The target was a bacterial mobilisation domain-containing protein from Prevotellaceae, possibly a single domain of it. Its binding site was a largely helical surface of mixed nonpolar and polar side chains, ending in a short C-terminal loop.

Target sequence: MKEDRRTNRINLHLNNREMELFKAKAKNYRQMSAMIREAVAQFDDIGTVKRIESLNNLADLITNFNHEISKQGGNLNQITKRANELIYQSELNETYYKEVFLPQILLLQKTMKEIKKQQADIFKKLLNI

The starting design was a 63-residue minibinder that met the site with its first two helices: QKKKILALLEEGWAKVEEKVMSGEGEEAIKLFTEMMKLVFEYVKNPSEENFKKIIEKAEELFK

The two are predicted to dock like this:
Amino acid sequence: MKEDRRTNRINLHLNNREMELFKAKAKNYRQMSAMIREAVAQFDDIGTVKRIESLNNLADLITNFNHEISKQGGNLNQITKRANELIYQSELNETYYKEVFLPQILLLQKTMKEIKKQQADIFKKLLNI
Amino acid sequence: QKKKILALLEEGWAKVEEKVMSGEGEEAIKLFTEMMKLVFEYVKNPSEENFKKIIEKAEELFK
Repeated sequence: MKEDRRTNRINLHLNNREMELFKAKAKNYRQMSAMIREAVAQFDDIGTVKRIESLNNLADLITNFNHEISKQGGNLNQITKRANELIYQSELNETYYKEVFLPQILLLQKTMKEIKKQQADIFKKLLNI
Repeated sequence: QKKKILALLEEGWAKVEEKVMSGEGEEAIKLFTEMMKLVFEYVKNPSEENFKKIIEKAEELFK
């Protein structure tokens, strides 16, 4: 009986932005205190917040890798066109192959393989598979 | 739905690899990046609407 009474008080200082957020979240509650009590009761502590932040951070990393692949693909296209011109002219030589063509192909292949592994691992975790 | 999404991501990346290696990768990379963002939205808010968006983007990539 006595334990069911709300006899404890906390003080919370909010800036204007925080106050507007609390008001918005409490919109469908009779009292802001009711929203706060339910939010705390439903709070799946640090794990849930860190999971969401990790998902956003990993999305940014994958996006950055995809931008790098676009740049390298464009370079490969130009190098491939030049190699085809040299082949047609019977002028493709070992130096162009070793110093220009092969390093760019190998870099691109390595980058594609690394991104494939990272994004596959991330999405398996995100989808809980 | 989750296994379908993972399969679409795997197939989508294979398409990106094909396009990049042929010198035509810029559009495929853009579409795959958009598909990844839609998958993130599905993870944050699972719904049939968000699932359908992933399917439609994957179909656009596979053209």

All structures and binding effects described here were computed by a predictive model, and none was measured. Each mutant was made from, and compared with, the best design so far, called the baseline.

Changing Leu6 to Trp, in the binder's first helix, was predicted to boost binding greatly. Leucine had touched the target's Lys124 and Ile129; the broader indole kept both and also reached Ala120, Phe123 and Leu127. Nearby, binder Trp13 shifted from target Met112 and Ile115 toward Ala120 and Phe123, gaining a hydrogen bond to Gln119. Fuller coverage of this patch probably explained the gain, and the mutant became the baseline.

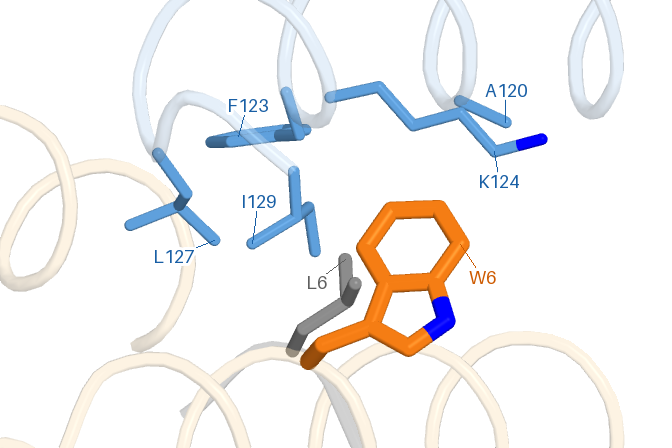
Leu6 to Trp, with the old side chain in gray, the new one in orange, and target Ala120, Phe123, Lys124, Leu127 and Ile129 in blue. Here and below, any dashes link polar atoms that lie close in one sampled model; the discussion ignores those that don't recur across predictions.

Lys44 to Glu, in the second helix, ranked worse. Lysine had lain against target Ile52 and Leu55 while hydrogen bonding to Asn56. Glutamate only grazed Arg51 and Leu55, suggesting that the position used both lysine's long hydrocarbon stem and its terminal amine.

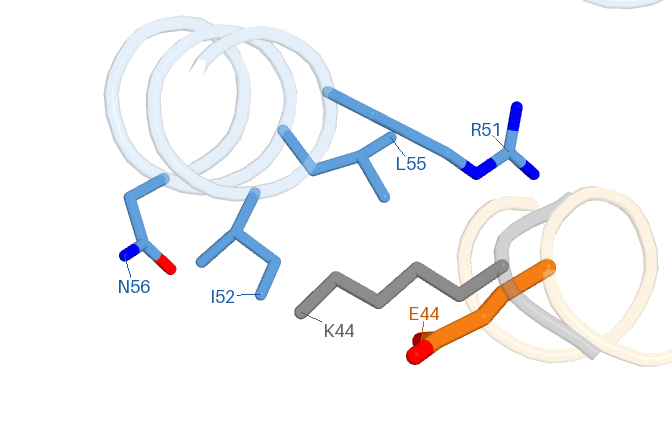
Lys44 to Glu beside target Arg51, Ile52, Leu55 and Asn56.

With Met36 to Arg, also in the second helix, predicted affinity decreased sharply. Methionine had contacted target Ile62, Gln119 and Phe123. Arginine kept Phe123 but turned toward Ala59 and hydrogen bonded to Thr63, while binder Trp13 lost its bond to target Gln119. A long, charged side chain was apparently hard to accommodate here.

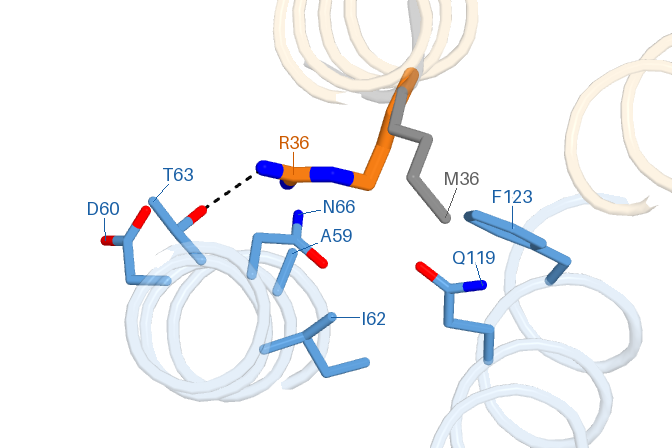
Met36 to Arg among target Ala59, Ile62, Thr63, Gln119 and Phe123.

The Met36 to Tyr mutant ranked far worse. It could not be placed reliably on the target, so its contacts were unknown. The rigid ring may have been too bulky for the space between target Ile62 and Phe123.

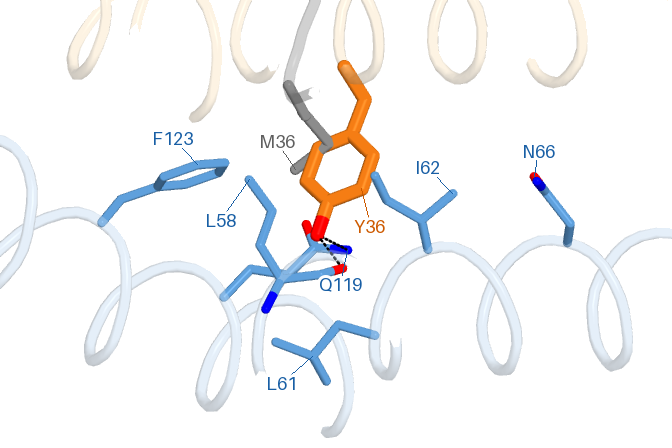
Met36 to Tyr among target Leu58, Ile62, Asn66, Gln119 and Phe123.

Trp6 to Val was predicted to diminish binding severely, and no dependable bound arrangement emerged. Short, branched valine presumably could not span the surface from target Ala120 to Ile129 that the indole had covered.

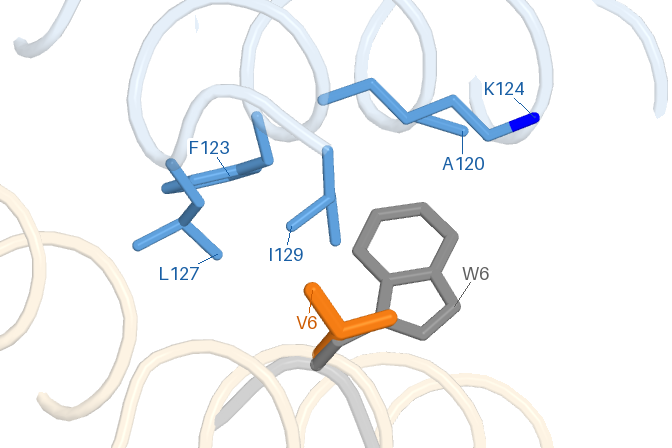
Trp6 to Val, overlaid on the earlier design's pose, near target Ala120, Phe123, Lys124, Leu127 and Ile129.

On changing Trp6 to Tyr, the modelled interface deteriorated greatly. Tyrosine touched the same target residues as tryptophan, but binder Trp13 slid toward target Phe65, Met112 and Ile115, giving up Ala120, Phe123 and the bond to Gln119. The indole's particular size and shape seemed to matter, perhaps partly by positioning its neighbor.

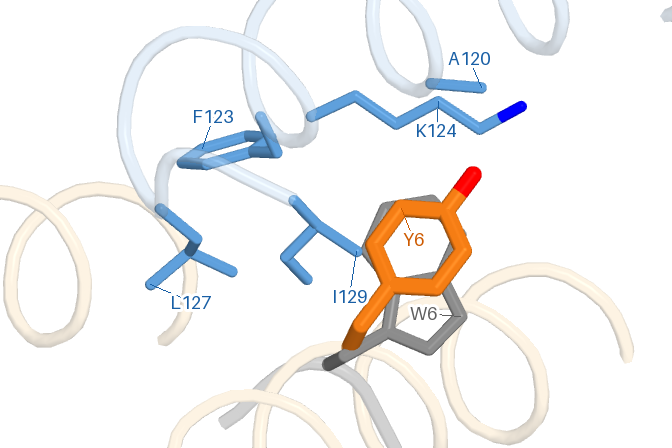
Trp6 to Tyr beside target Ala120, Phe123, Lys124, Leu127 and Ile129.

Predicted affinity decreased with Lys44 to Met. Methionine rested against target Arg51 instead of Ile52 and Leu55, and offered no amine for Asn56. As with glutamate, binder Trp13 also lost touch with target Phe123. A long nonpolar chain alone appeared insufficient to replace lysine.

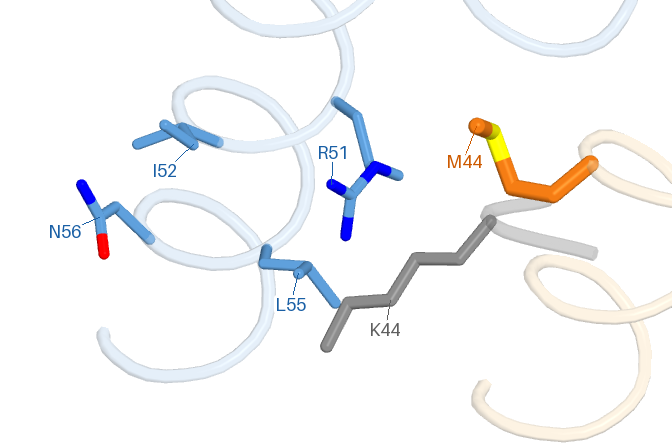
Lys44 to Met with target Arg51, Ile52, Leu55 and Asn56.

Val39 to His, in the second helix, ranked far worse. Valine had sat against target Phe123, whereas the mutant's placement was uncertain. A larger, polar imidazole was probably a poor match for that close nonpolar contact.

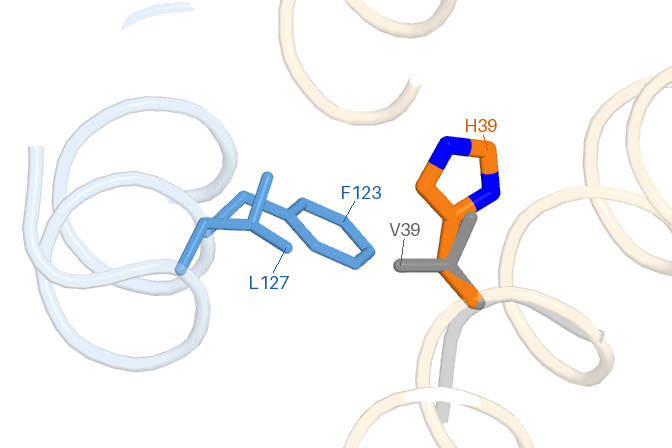
Val39 to His, overlaid on the earlier design's pose, near target Phe123 and Leu127.

The modelled interface improved with Lys37 to Leu, in the same helix. Lysine had only brushed target Thr63, while leucine settled against Ala59. Exchanging a little-used charge for a compact nonpolar contact plausibly accounted for the gain. Leu37 joined Trp6 in the baseline.

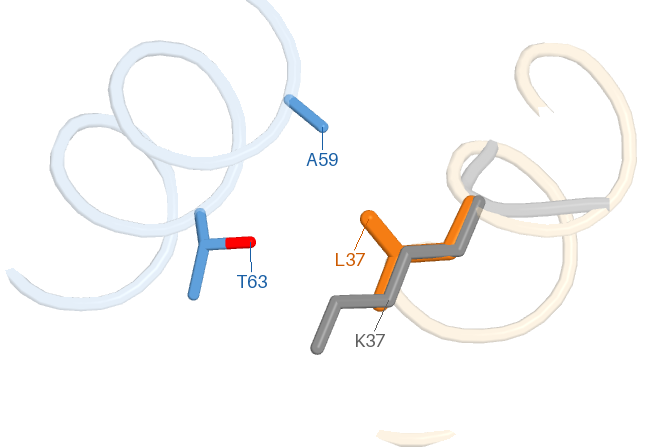
Lys37 to Leu beside target Ala59 and Thr63.

Ile5 to Thr, in the first helix, decreased predicted affinity steeply. Isoleucine had leaned on target Leu127, and the mutant gave no trustworthy complex. Threonine is smaller and more polar, so it may have removed hydrophobic support from this end of the interface.

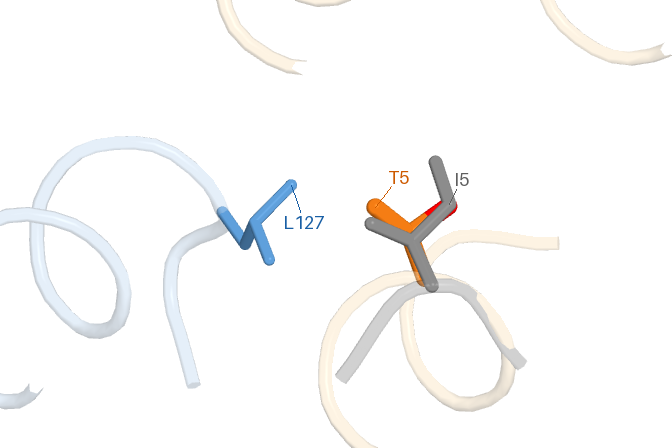
Ile5 to Thr, overlaid on the earlier design's pose, near target Leu127.

The Phe40 to Met mutant ranked worse. From the second helix, both side chains reached target Leu55, Leu58, Ala59, Ile62, Phe123 and Leu126. The losses lay elsewhere: binder Trp6 left target Leu127, binder Lys44 left target Ile52, and the backbone of binder Val43 lost a hydrogen bond to target Arg51. Flexible methionine perhaps filled this hydrophobic hollow less firmly than the ring.

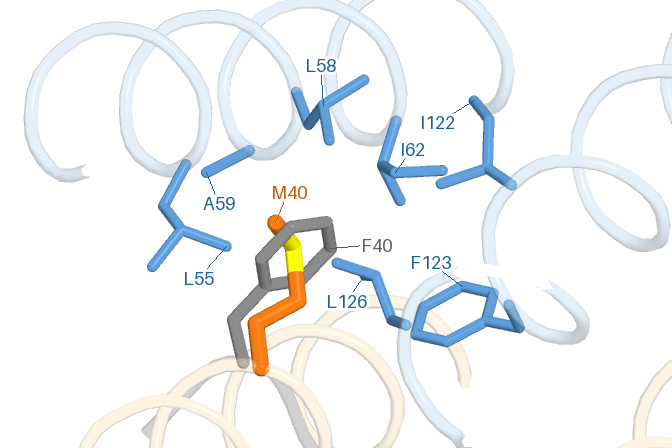
Phe40 to Met among target Leu55, Leu58, Ala59, Ile62, Phe123 and Leu126.

Changing Leu37 to Phe was predicted to diminish binding greatly. The ring still met target Ala59, but binder Lys44 lost its hold on target Ile52 and Asn56, and binder Trp6 parted from target Leu127. The extra bulk found no new partner and may have nudged the binder out of position.

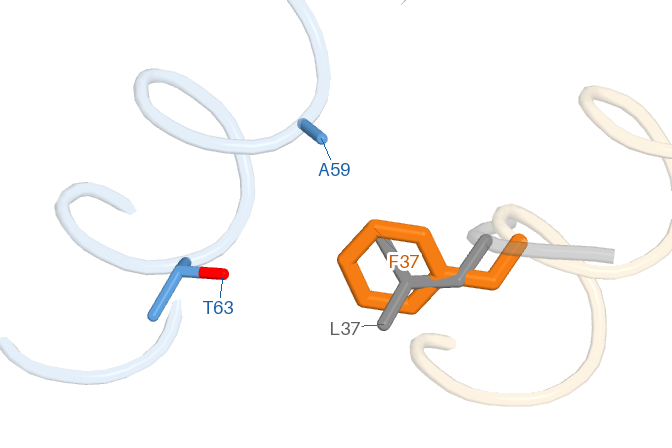
Leu37 to Phe beside target Ala59 and Thr63.

With Phe40 to Gln, the modelled interface deteriorated severely. Of the ring's target partners, glutamine retained only Leu55 and Leu58, and binder Trp13 drifted away from target Gln119 and Ala120. Taken with the milder result for methionine, this suggested that the hollow needed nonpolar character first and aromatic bulk second.

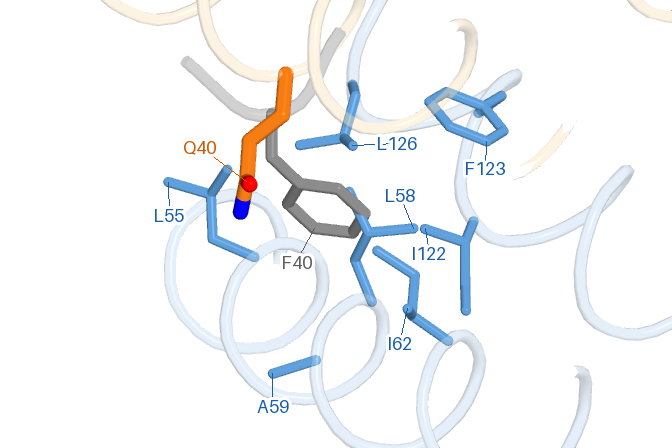
Phe40 to Gln among target Leu55, Leu58, Ala59, Ile62, Phe123 and Leu126.

Leu9 to Lys, in the first helix, ranked far worse. Leucine had helped cover target Phe123, and the mutant had no reliable binding geometry. The likely cost was placing a charge against that ring, where water would have had little access to it.

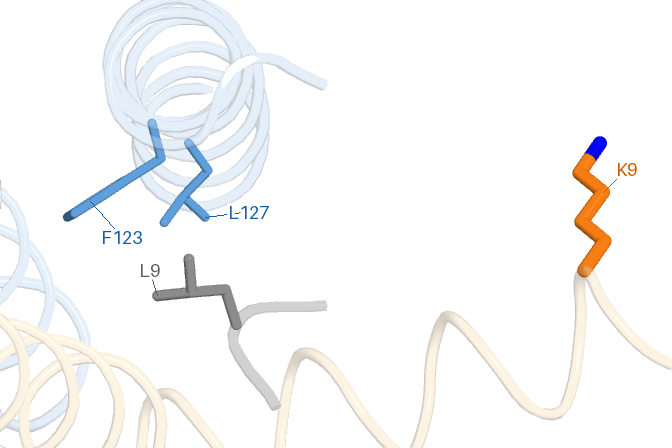
Leu9 to Lys, overlaid on the earlier design's pose, near target Phe123 and Leu127.

Predicted affinity increased with Met36 to Gln. Glutamine preserved the contacts with target Ile62 and Phe123 and added hydrogen bonds to Asn66 and Gln119. Unlike arginine or tyrosine, it is close to methionine in size, so its neutral amide could probably satisfy these polar neighbors without crowding them. The edit was carried into the baseline.

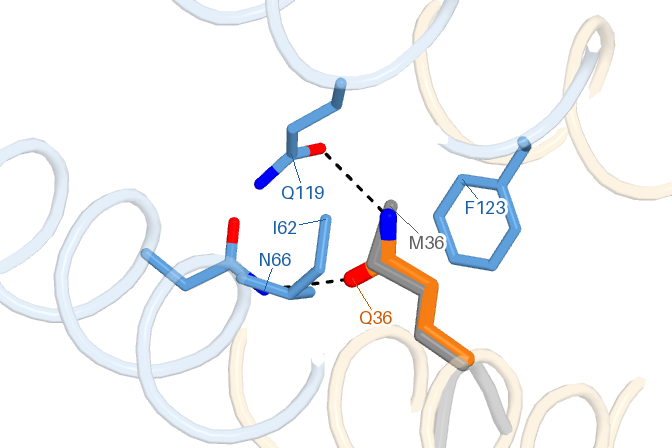
Met36 to Gln among target Ile62, Asn66, Gln119 and Phe123.

Val16 to Ile, in the first helix, left predicted binding essentially unchanged. Valine had only skimmed target Met112, and isoleucine made no consistent contact with the target. The position appeared peripheral, and valine was retained.

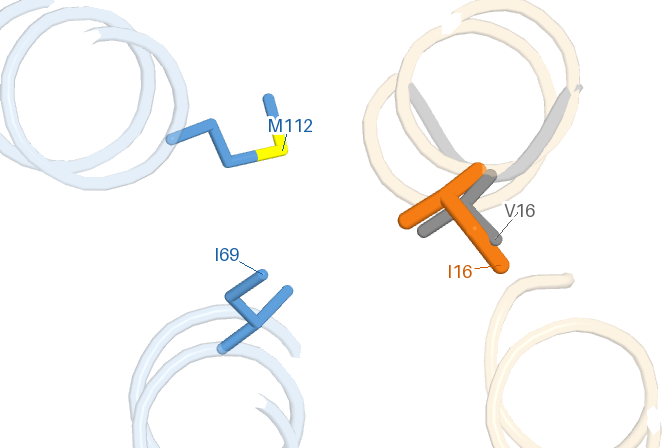
Val16 to Ile near target Ile69 and Met112.

The Val20 to Trp mutant, one helical turn further along, ranked worse. Valine had nestled among target Ile69, Leu108 and Met112. Tryptophan kept Met112 but traded the others for Gly73 and Leu76. Binder Glu17 gained a salt bridge to target Lys116 while leaving Met112, and binder Met21 lost target Leu108. The indole was probably too large for the niche that valine had occupied.

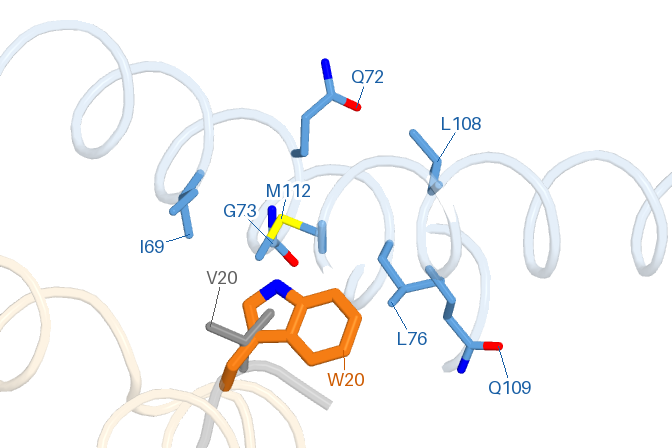
Val20 to Trp among target Ile69, Gly73, Leu76, Leu108 and Met112.

The best design overall combined Leu6 to Trp, Lys37 to Leu and Met36 to Gln. It ranked far better than the start, and its interface was predicted with confidence.

Final sequence: QKKKIWALLEEGWAKVEEKVMSGEGEEAIKLFTEMQLLVFEYVKNPSEENFKKIIEKAEELFK

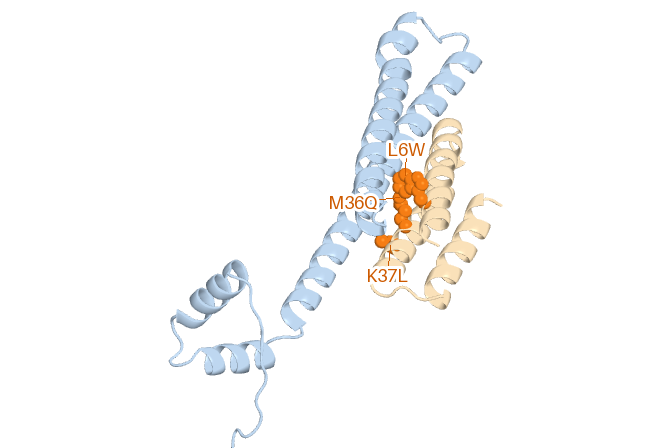
The whole final complex, with the target in pale blue, the binder in pale orange, and the changed side chains Trp6, Gln36 and Leu37 as orange spheres.

Against this target, the predictions favored a binder that enclosed the target's Phe123 and its nonpolar neighbors from both helices. Binder Trp6 covered the C-terminal patch, and binder Phe40 filled the hollow lined by target Leu55, Leu58, Ile62 and Leu126. Aliphatic side chains of modest size supported them at binder positions 5, 9, 20, 37 and 39. Polar groups were favored where they combined packing with a hydrogen bond: binder Gln36 with target Asn66 and Gln119, binder Trp13 with target Gln119, and binder Lys44 with target Asn56.

On the binder, the predictions disfavored smaller replacements for Trp6 or Phe40, polar or charged side chains at positions 5, 9, 39 and 40, bulkier ones at 20, 36 and 37, and the loss of lysine at 44.